# Side-chain changes at the interface of a minibinder with HslV

The starting design was a helical minibinder of 94 residues, modelled against a largely helical surface of the ATP-dependent protease subunit HslV from Leptospira interrogans.

Target sequence: MPENKIRSTTILCVRKNGKVAIGGDGQVSMGNTVMKNTAKKIRRLYDGKILSGFAGSAADAFTLFELFEKKVQEFGGSLSRSAVELAREWRTDRMLRRLEALLIVADKEESFLISGTGDVISPDEGVIAIGSGGNYALAAARALYDHTNLSPKEIVESSMKIAADICIYTNNHITLEEIL

Starting design: SPLAIAANDPDVKEMANIVAKTFKKLAKSFNPTESQLKILQILFAAIMQNIVEVGADVLSSGLSSKEKKEIFKELAKKYPKRVKKIFKDVLALQ

Binder helix 3 supplied much of the interface. Its I39, I42, L43 and I47 covered a mostly nonpolar patch formed by target A139, A140, A143, L144, H147, I162 and I166. At one end, binder S35 and K38 met target H147; at the other, N50 and E53 hydrogen-bonded to target Y136. From helix 4, I86 lay against target I162, D165 and I166, while K85 and D89 formed salt bridges with target D165 and K161, respectively. Binder loop residue L93 rested on target L144, L150 and S158.

Each step introduced changes into the parent, the best binder design up to that point. All structures and binding effects described here, however plausible, were computed rather than measured.

## 1. R82→N and I86→H

Changing helix 4 by R82→N and I86→H gave a large predicted loss. R82 had only grazed target D165, I166 and I168, whereas I86 had sat against I162, D165 and I166. The variant could not be placed reliably. A polar ring may have suited the target's isoleucines poorly, although the two changes were not separated.

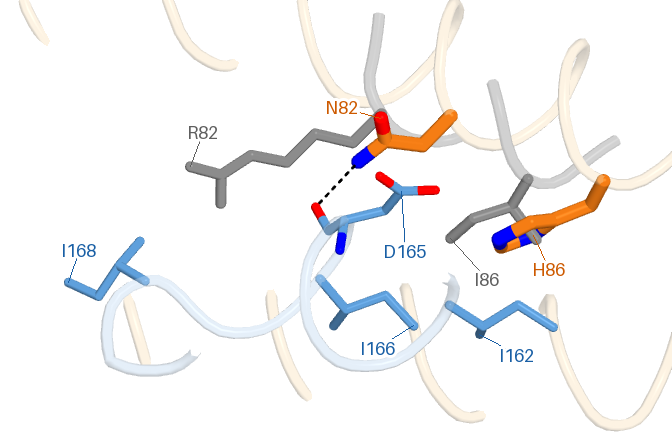
I86→H and R82→N, with old side chains in gray, new ones in orange, and target I162, D165, I166 and I168 in blue. Throughout, dashed lines are the polar contacts of just the one model drawn; the text follows the consensus of the predictions, so the two can differ.

## 2. I39→L and L63→I

With I39→L in helix 3 and L63→I in a loop, the design ranked far worse. I39 had fitted against target A143, L144 and H147, while L63 had no stable contact. No dependable binding mode emerged. Both changes preserved hydrophobicity and size, which suggested that side-chain branching mattered, at the interface or within the binder.

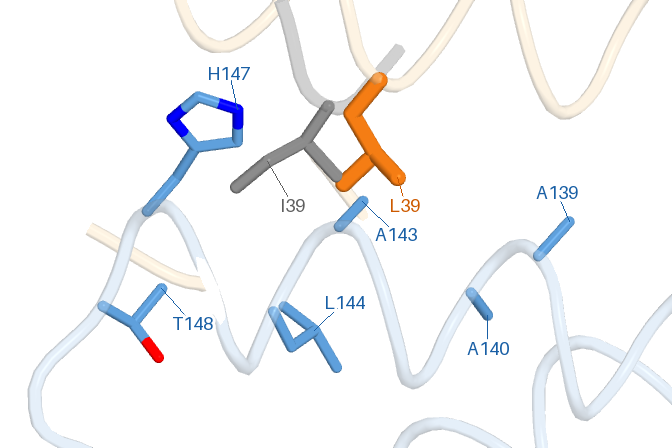
I39→L among target A139, A140, A143, L144, H147 and T148.

## 3. A4→E and Q49→F

The combination of A4→E in helix 1 and Q49→F in helix 3 was predicted to improve binding. Position 4 made no lasting target contact before or after. Q49 had made none either, but F49 settled against target Y136. Contact between the two aromatic rings was the likelier source of the gain, though it was not tested alone. Both changes were carried forward.

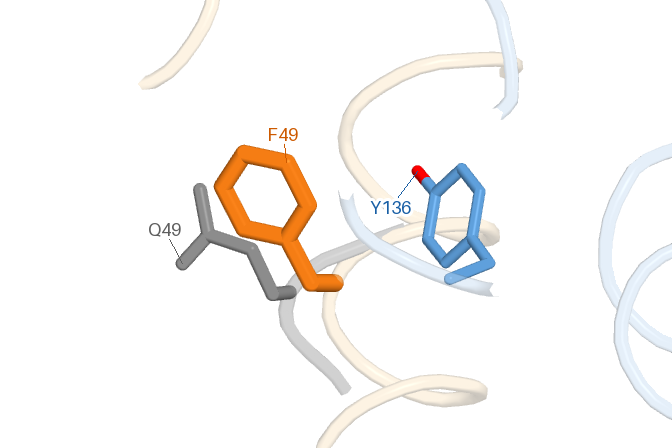
Q49→F beside target Y136.

## 4. N50→I and E53→L

The helix 3 changes N50→I and E53→L were expected to make a much weaker binder than the new parent. Both original residues had hydrogen-bonded to target Y136, and N50 had also touched I166. The variant's position was uncertain, but neither aliphatic side chain could supply such a bond, so the tyrosine may have lacked polar partners.

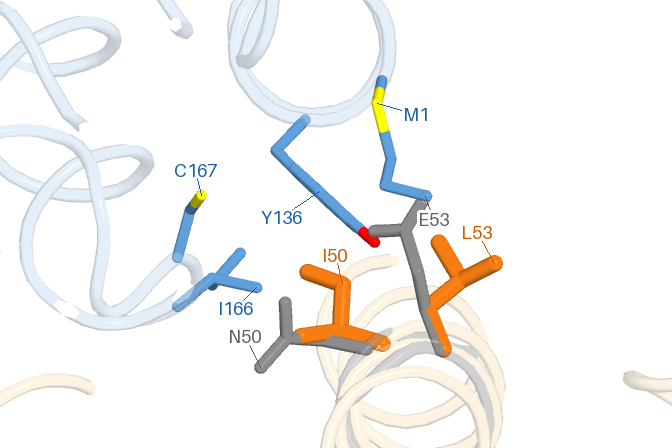
N50→I and E53→L, laid onto the parent's pose, with target Y136, I166 and C167.

## 5. N50→I and D57→E

Pairing N50→I with D57→E, also in helix 3, produced a large predicted loss. In the parent, D57 formed a salt bridge with target R7 and a hydrogen bond with Y169. No trustworthy complex was obtained. Glutamate kept the charge, so its longer reach, the removal of the N50 hydrogen bond to target Y136, or both could have been responsible.

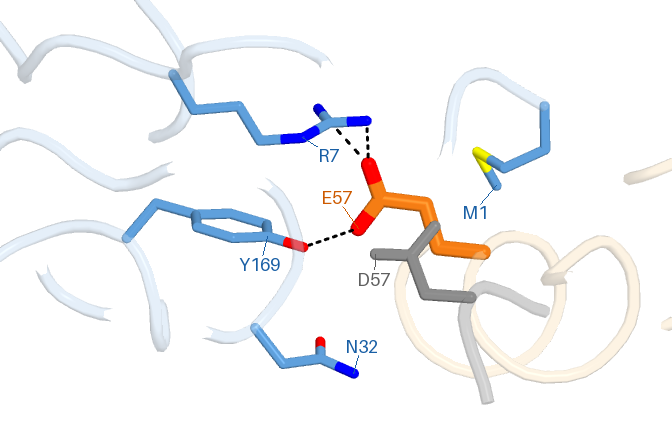
D57→E near target R7, N32 and Y169.

## 6. N50→V and D57→W

At the same positions, N50→V and D57→W ranked far worse. V50 lay against target Y136, I166 and C167 but made no hydrogen bond. W57 contacted target N32 and I168 in place of the polar links to R7 and Y169. The new packing apparently failed to make up for the polar interactions it replaced.

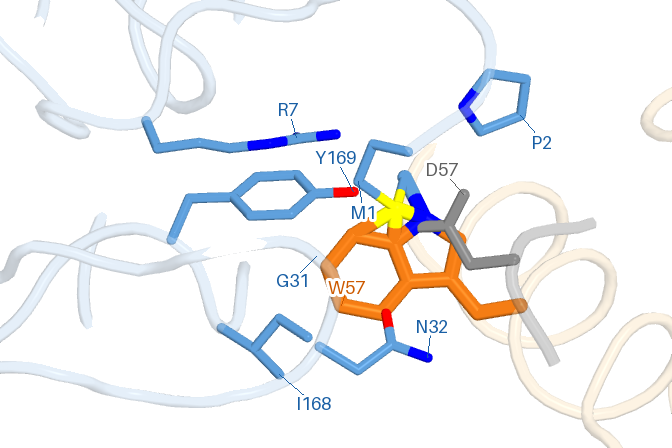
D57→W with target R7, N32, I168 and Y169.

## 7. E53→D and K85→E

Together, E53→D in helix 3 and K85→E in helix 4 were predicted to impair binding severely. The shorter D53 lost the hydrogen bond and scarcely reached target Y136, and binder F49 also lost its contact with that ring. E85 only brushed target D165, putting a like charge where a salt bridge had been. Either disruption could have contributed.

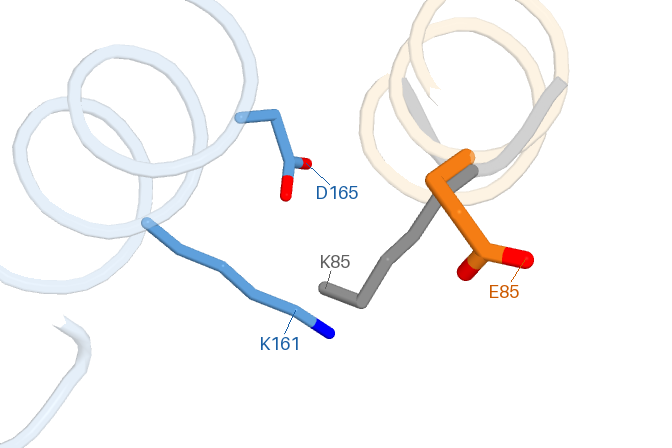
K85→E beside target K161 and D165.

## 8. S60→K and P80→V

A variant carrying S60→K in helix 3 and P80→V in helix 4 was expected to be a far weaker binder. Neither position engaged the target consistently before or after, so the contacts did not explain the result.

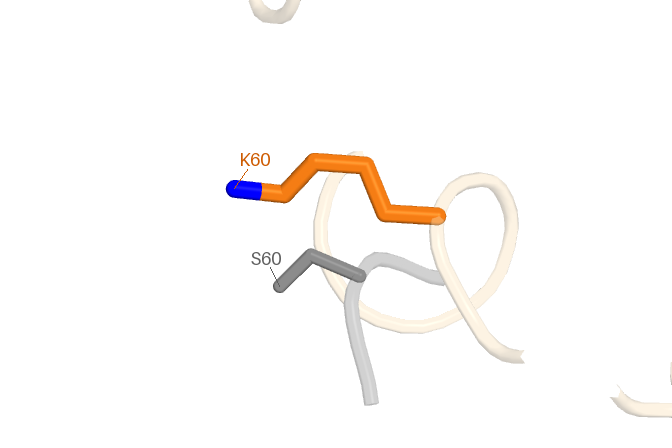
S60→K, with no target residue near enough to be drawn.

## 9. L43→M and K85→Y

Introducing L43→M in helix 3 and K85→Y in helix 4 led to a large predicted loss. M43 kept the leucine's contacts with target A140 and I162 and added A139. The uncharged Y85 made only glancing contact with target D165. The missing salt bridge was a plausible cause, although the more flexible methionine may also have carried a cost.

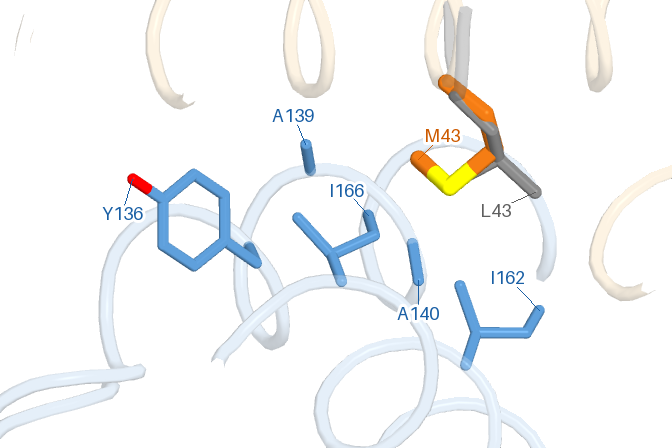
L43→M among target Y136, A139, A140, I162 and I166.

## 10. G62→H and R82→Y

The loop change G62→H, made with R82→Y in helix 4, ranked far worse. In the parent, the G62 backbone hydrogen-bonded to target E3, and R82 leaned on target D165 and I168. The variant had no well-defined placement. Replacing glycine may have restricted the loop, while replacing arginine removed a positive charge near an acidic target residue.

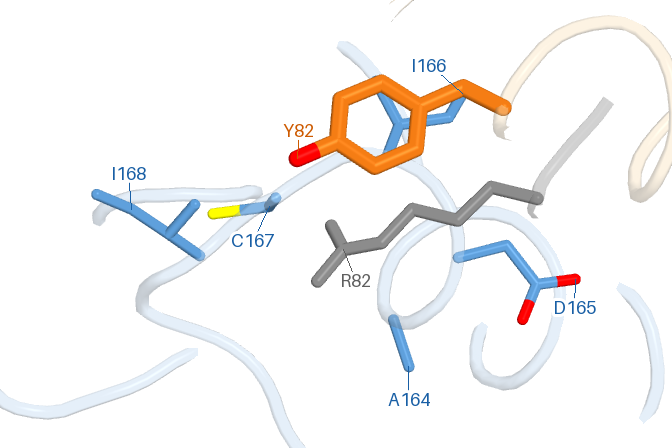
R82→Y alongside target residues A164 to I168.

## 11. I47→M and N50→P

Within helix 3, I47→M and N50→P were predicted to impair binding greatly. Both original residues had contacted target I166, and N50 had hydrogen-bonded to target Y136. The new contacts could not be assigned with confidence. Proline lacks both a polar side chain and the backbone amide hydrogen used within a helix, so it may have disturbed the fold as well as the interface.

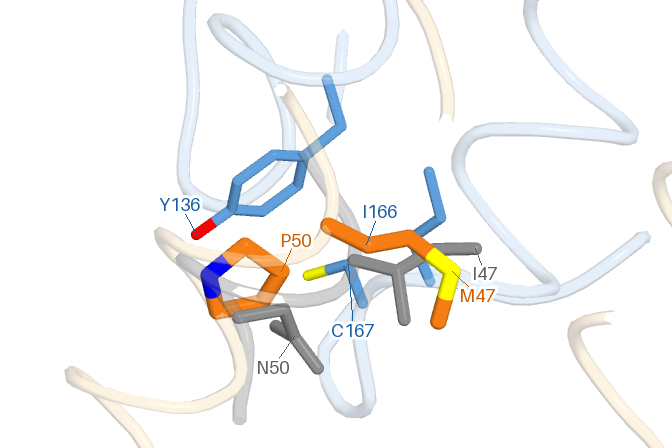
N50→P and I47→M near target Y136, I166 and C167.

## 12. I39→V and K85→H

The design with I39→V in helix 3 and K85→H in helix 4 ranked worse. V39 still reached target A143, L144 and H147. H85 stayed against target D165, with a hydrogen bond replacing the salt bridge, and binder L93 picked up a contact with target S158 that the parent lacked. The smaller valine or the lost charge pairing may have accounted for the decline.

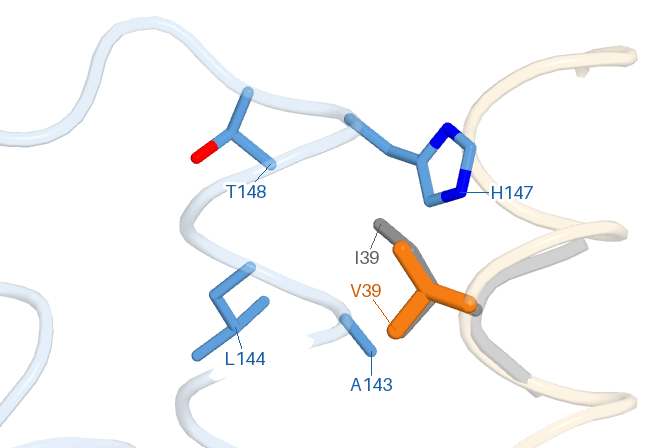
I39→V with target A143, L144, H147 and T148.

## 13. A16→R and K24→I

Two changes in helix 2, A16→R and K24→I, were expected to give a weaker binder. Neither the old nor the new residues held a persistent contact with HslV, leaving no direct explanation at the interface.

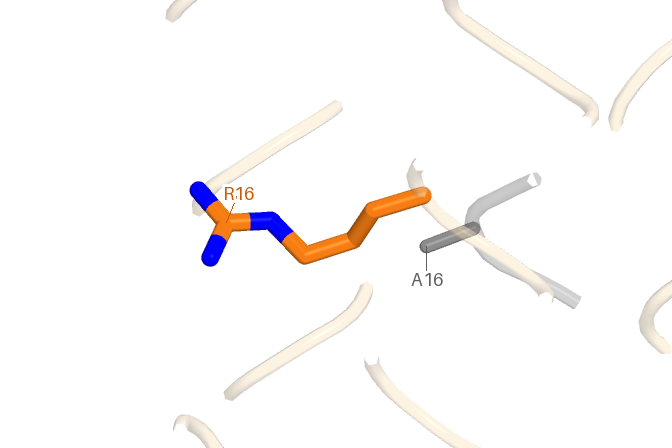
A16→R, with no target residue within drawing distance.

## 14. N50→R and L63→K

Combining N50→R in helix 3 with the loop change L63→K gave a predicted gain. R50 gave up the hydrogen bond to target Y136, but lay along Y136, I166 and C167 and hydrogen-bonded to the C167 backbone. Binder Y79 also gained contact with target I168, while position 63 remained without a stable partner. Arginine's long aliphatic stem and polar tip may have offered both packing and hydrogen bonding, unlike isoleucine, valine or proline, though a contribution from K63 could not be excluded. This variant became the parent.

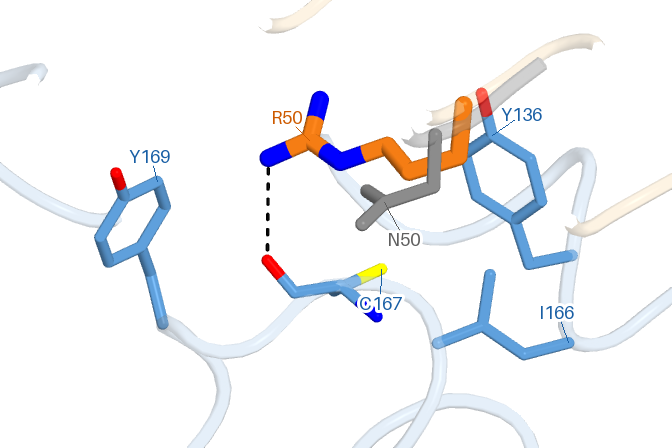
N50→R among target Y136, I166, C167 and Y169.

## 15. A46→W and I86→L

Against this parent, A46→W in helix 3 with I86→L in helix 4 ranked far worse. A46 had sat against target Y136, and I86 against target I162 and D165. No reliable arrangement was found for the variant. Tryptophan was probably too bulky for the alanine's space, although the altered branching at position 86 may also have mattered.

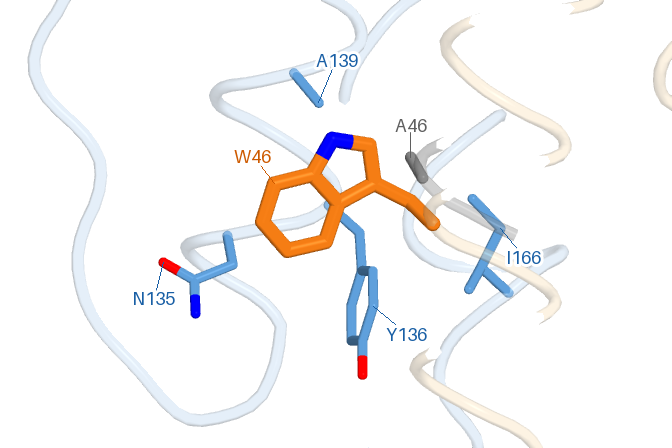
A46→W near target N135, Y136, A139 and I166.

## 16. I42→W and I86→N

Making I42→W in helix 3 and I86→N in helix 4 was expected to yield a much weaker binder. I42 had covered target A143, and I86 had adjoined target I162 and D165. How the variant would sit remained unclear. A large ring may have crowded the target helix, and asparagine offered little nonpolar surface for I162.

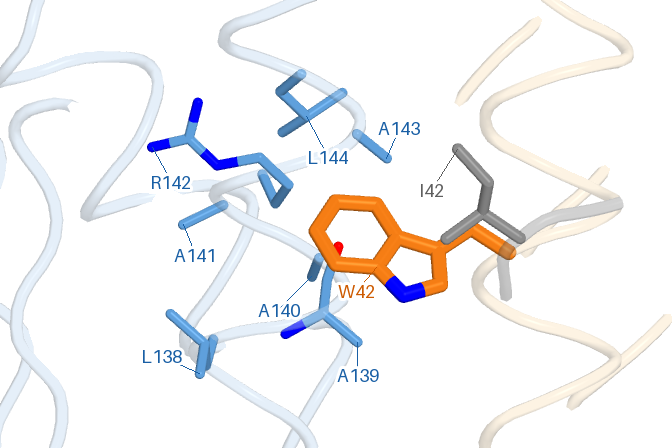
I42→W, laid onto the parent's pose, alongside target residues L138 to L144.

## 17. K38→V and D89→W

The changes K38→V in helix 3 and D89→W in helix 4 were predicted to impair binding sharply. K38 had rested on target H147, and D89 had formed a salt bridge with target K161 despite lying near the like-charged D165. The variant gave no convincing complex. Any relief of that repulsion was presumably outweighed by the lost salt bridge, the added bulk or the shorter reach of valine.

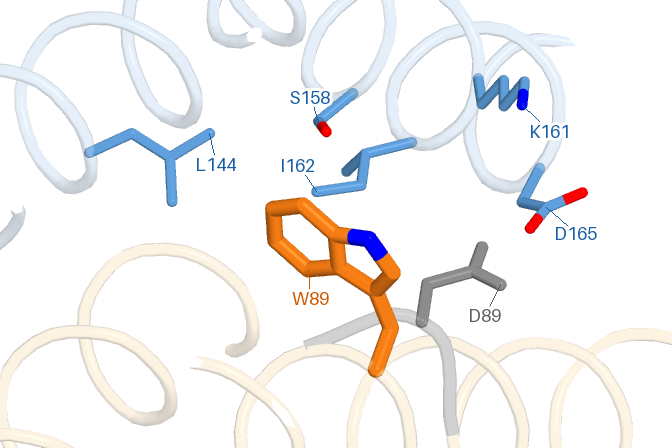
D89→W among target L144, S158, K161, I162 and D165.

## The final design and the preferences of the site

The best design came from step 14 and ranked far better than the start. It carried A4→E, Q49→F, N50→R and L63→K.

Final design: SPLEIAANDPDVKEMANIVAKTFKKLAKSFNPTESQLKILQILFAAIMFRIVEVGADVLSSGKSSKEKKEIFKELAKKYPKRVKKIFKDVLALQ

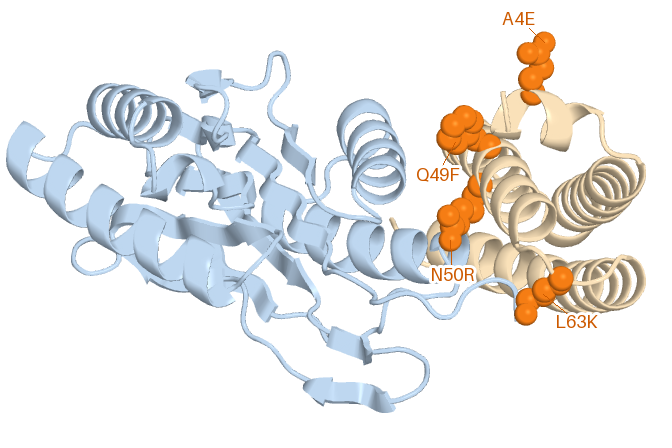
The whole final complex, with the target in pale blue, the binder in pale orange and the side chains that differ from the start as orange spheres.

The predictions favored an interface centred on medium-sized aliphatic side chains. Binder I39, I42, L43, I47, I86 and L93 covered target A140, A143, L144, L150, I162 and I166, with S35 and K38 meeting target H147 at the edge. Every variant that altered this core ranked worse, even with conservative replacements, although each carried two changes.

Around target Y136, the favored arrangement combined a small residue at binder position 46, an aromatic ring at 49 and a glutamate long enough to hydrogen-bond at 53. Position 50 fared best with arginine, which could both pack and reach the target C167 backbone. Nearby, binder Y79 and R82 contacted target I168 and hydrogen-bonded to the backbones of I166 and D165, respectively. Complementary charges completed the site, with binder K85 opposite target D165 and binder D89 opposite target K161.

The predictions disfavored designs with tryptophan at binder positions 42 or 46, polar residues at 86, nonpolar residues at 50, or the loss of either helix 4 salt bridge. Even changes without target contacts could carry a predicted cost. Overall, they favored adding contact around target Y136 and C167 while preserving the aliphatic core and the charge pairs beside it.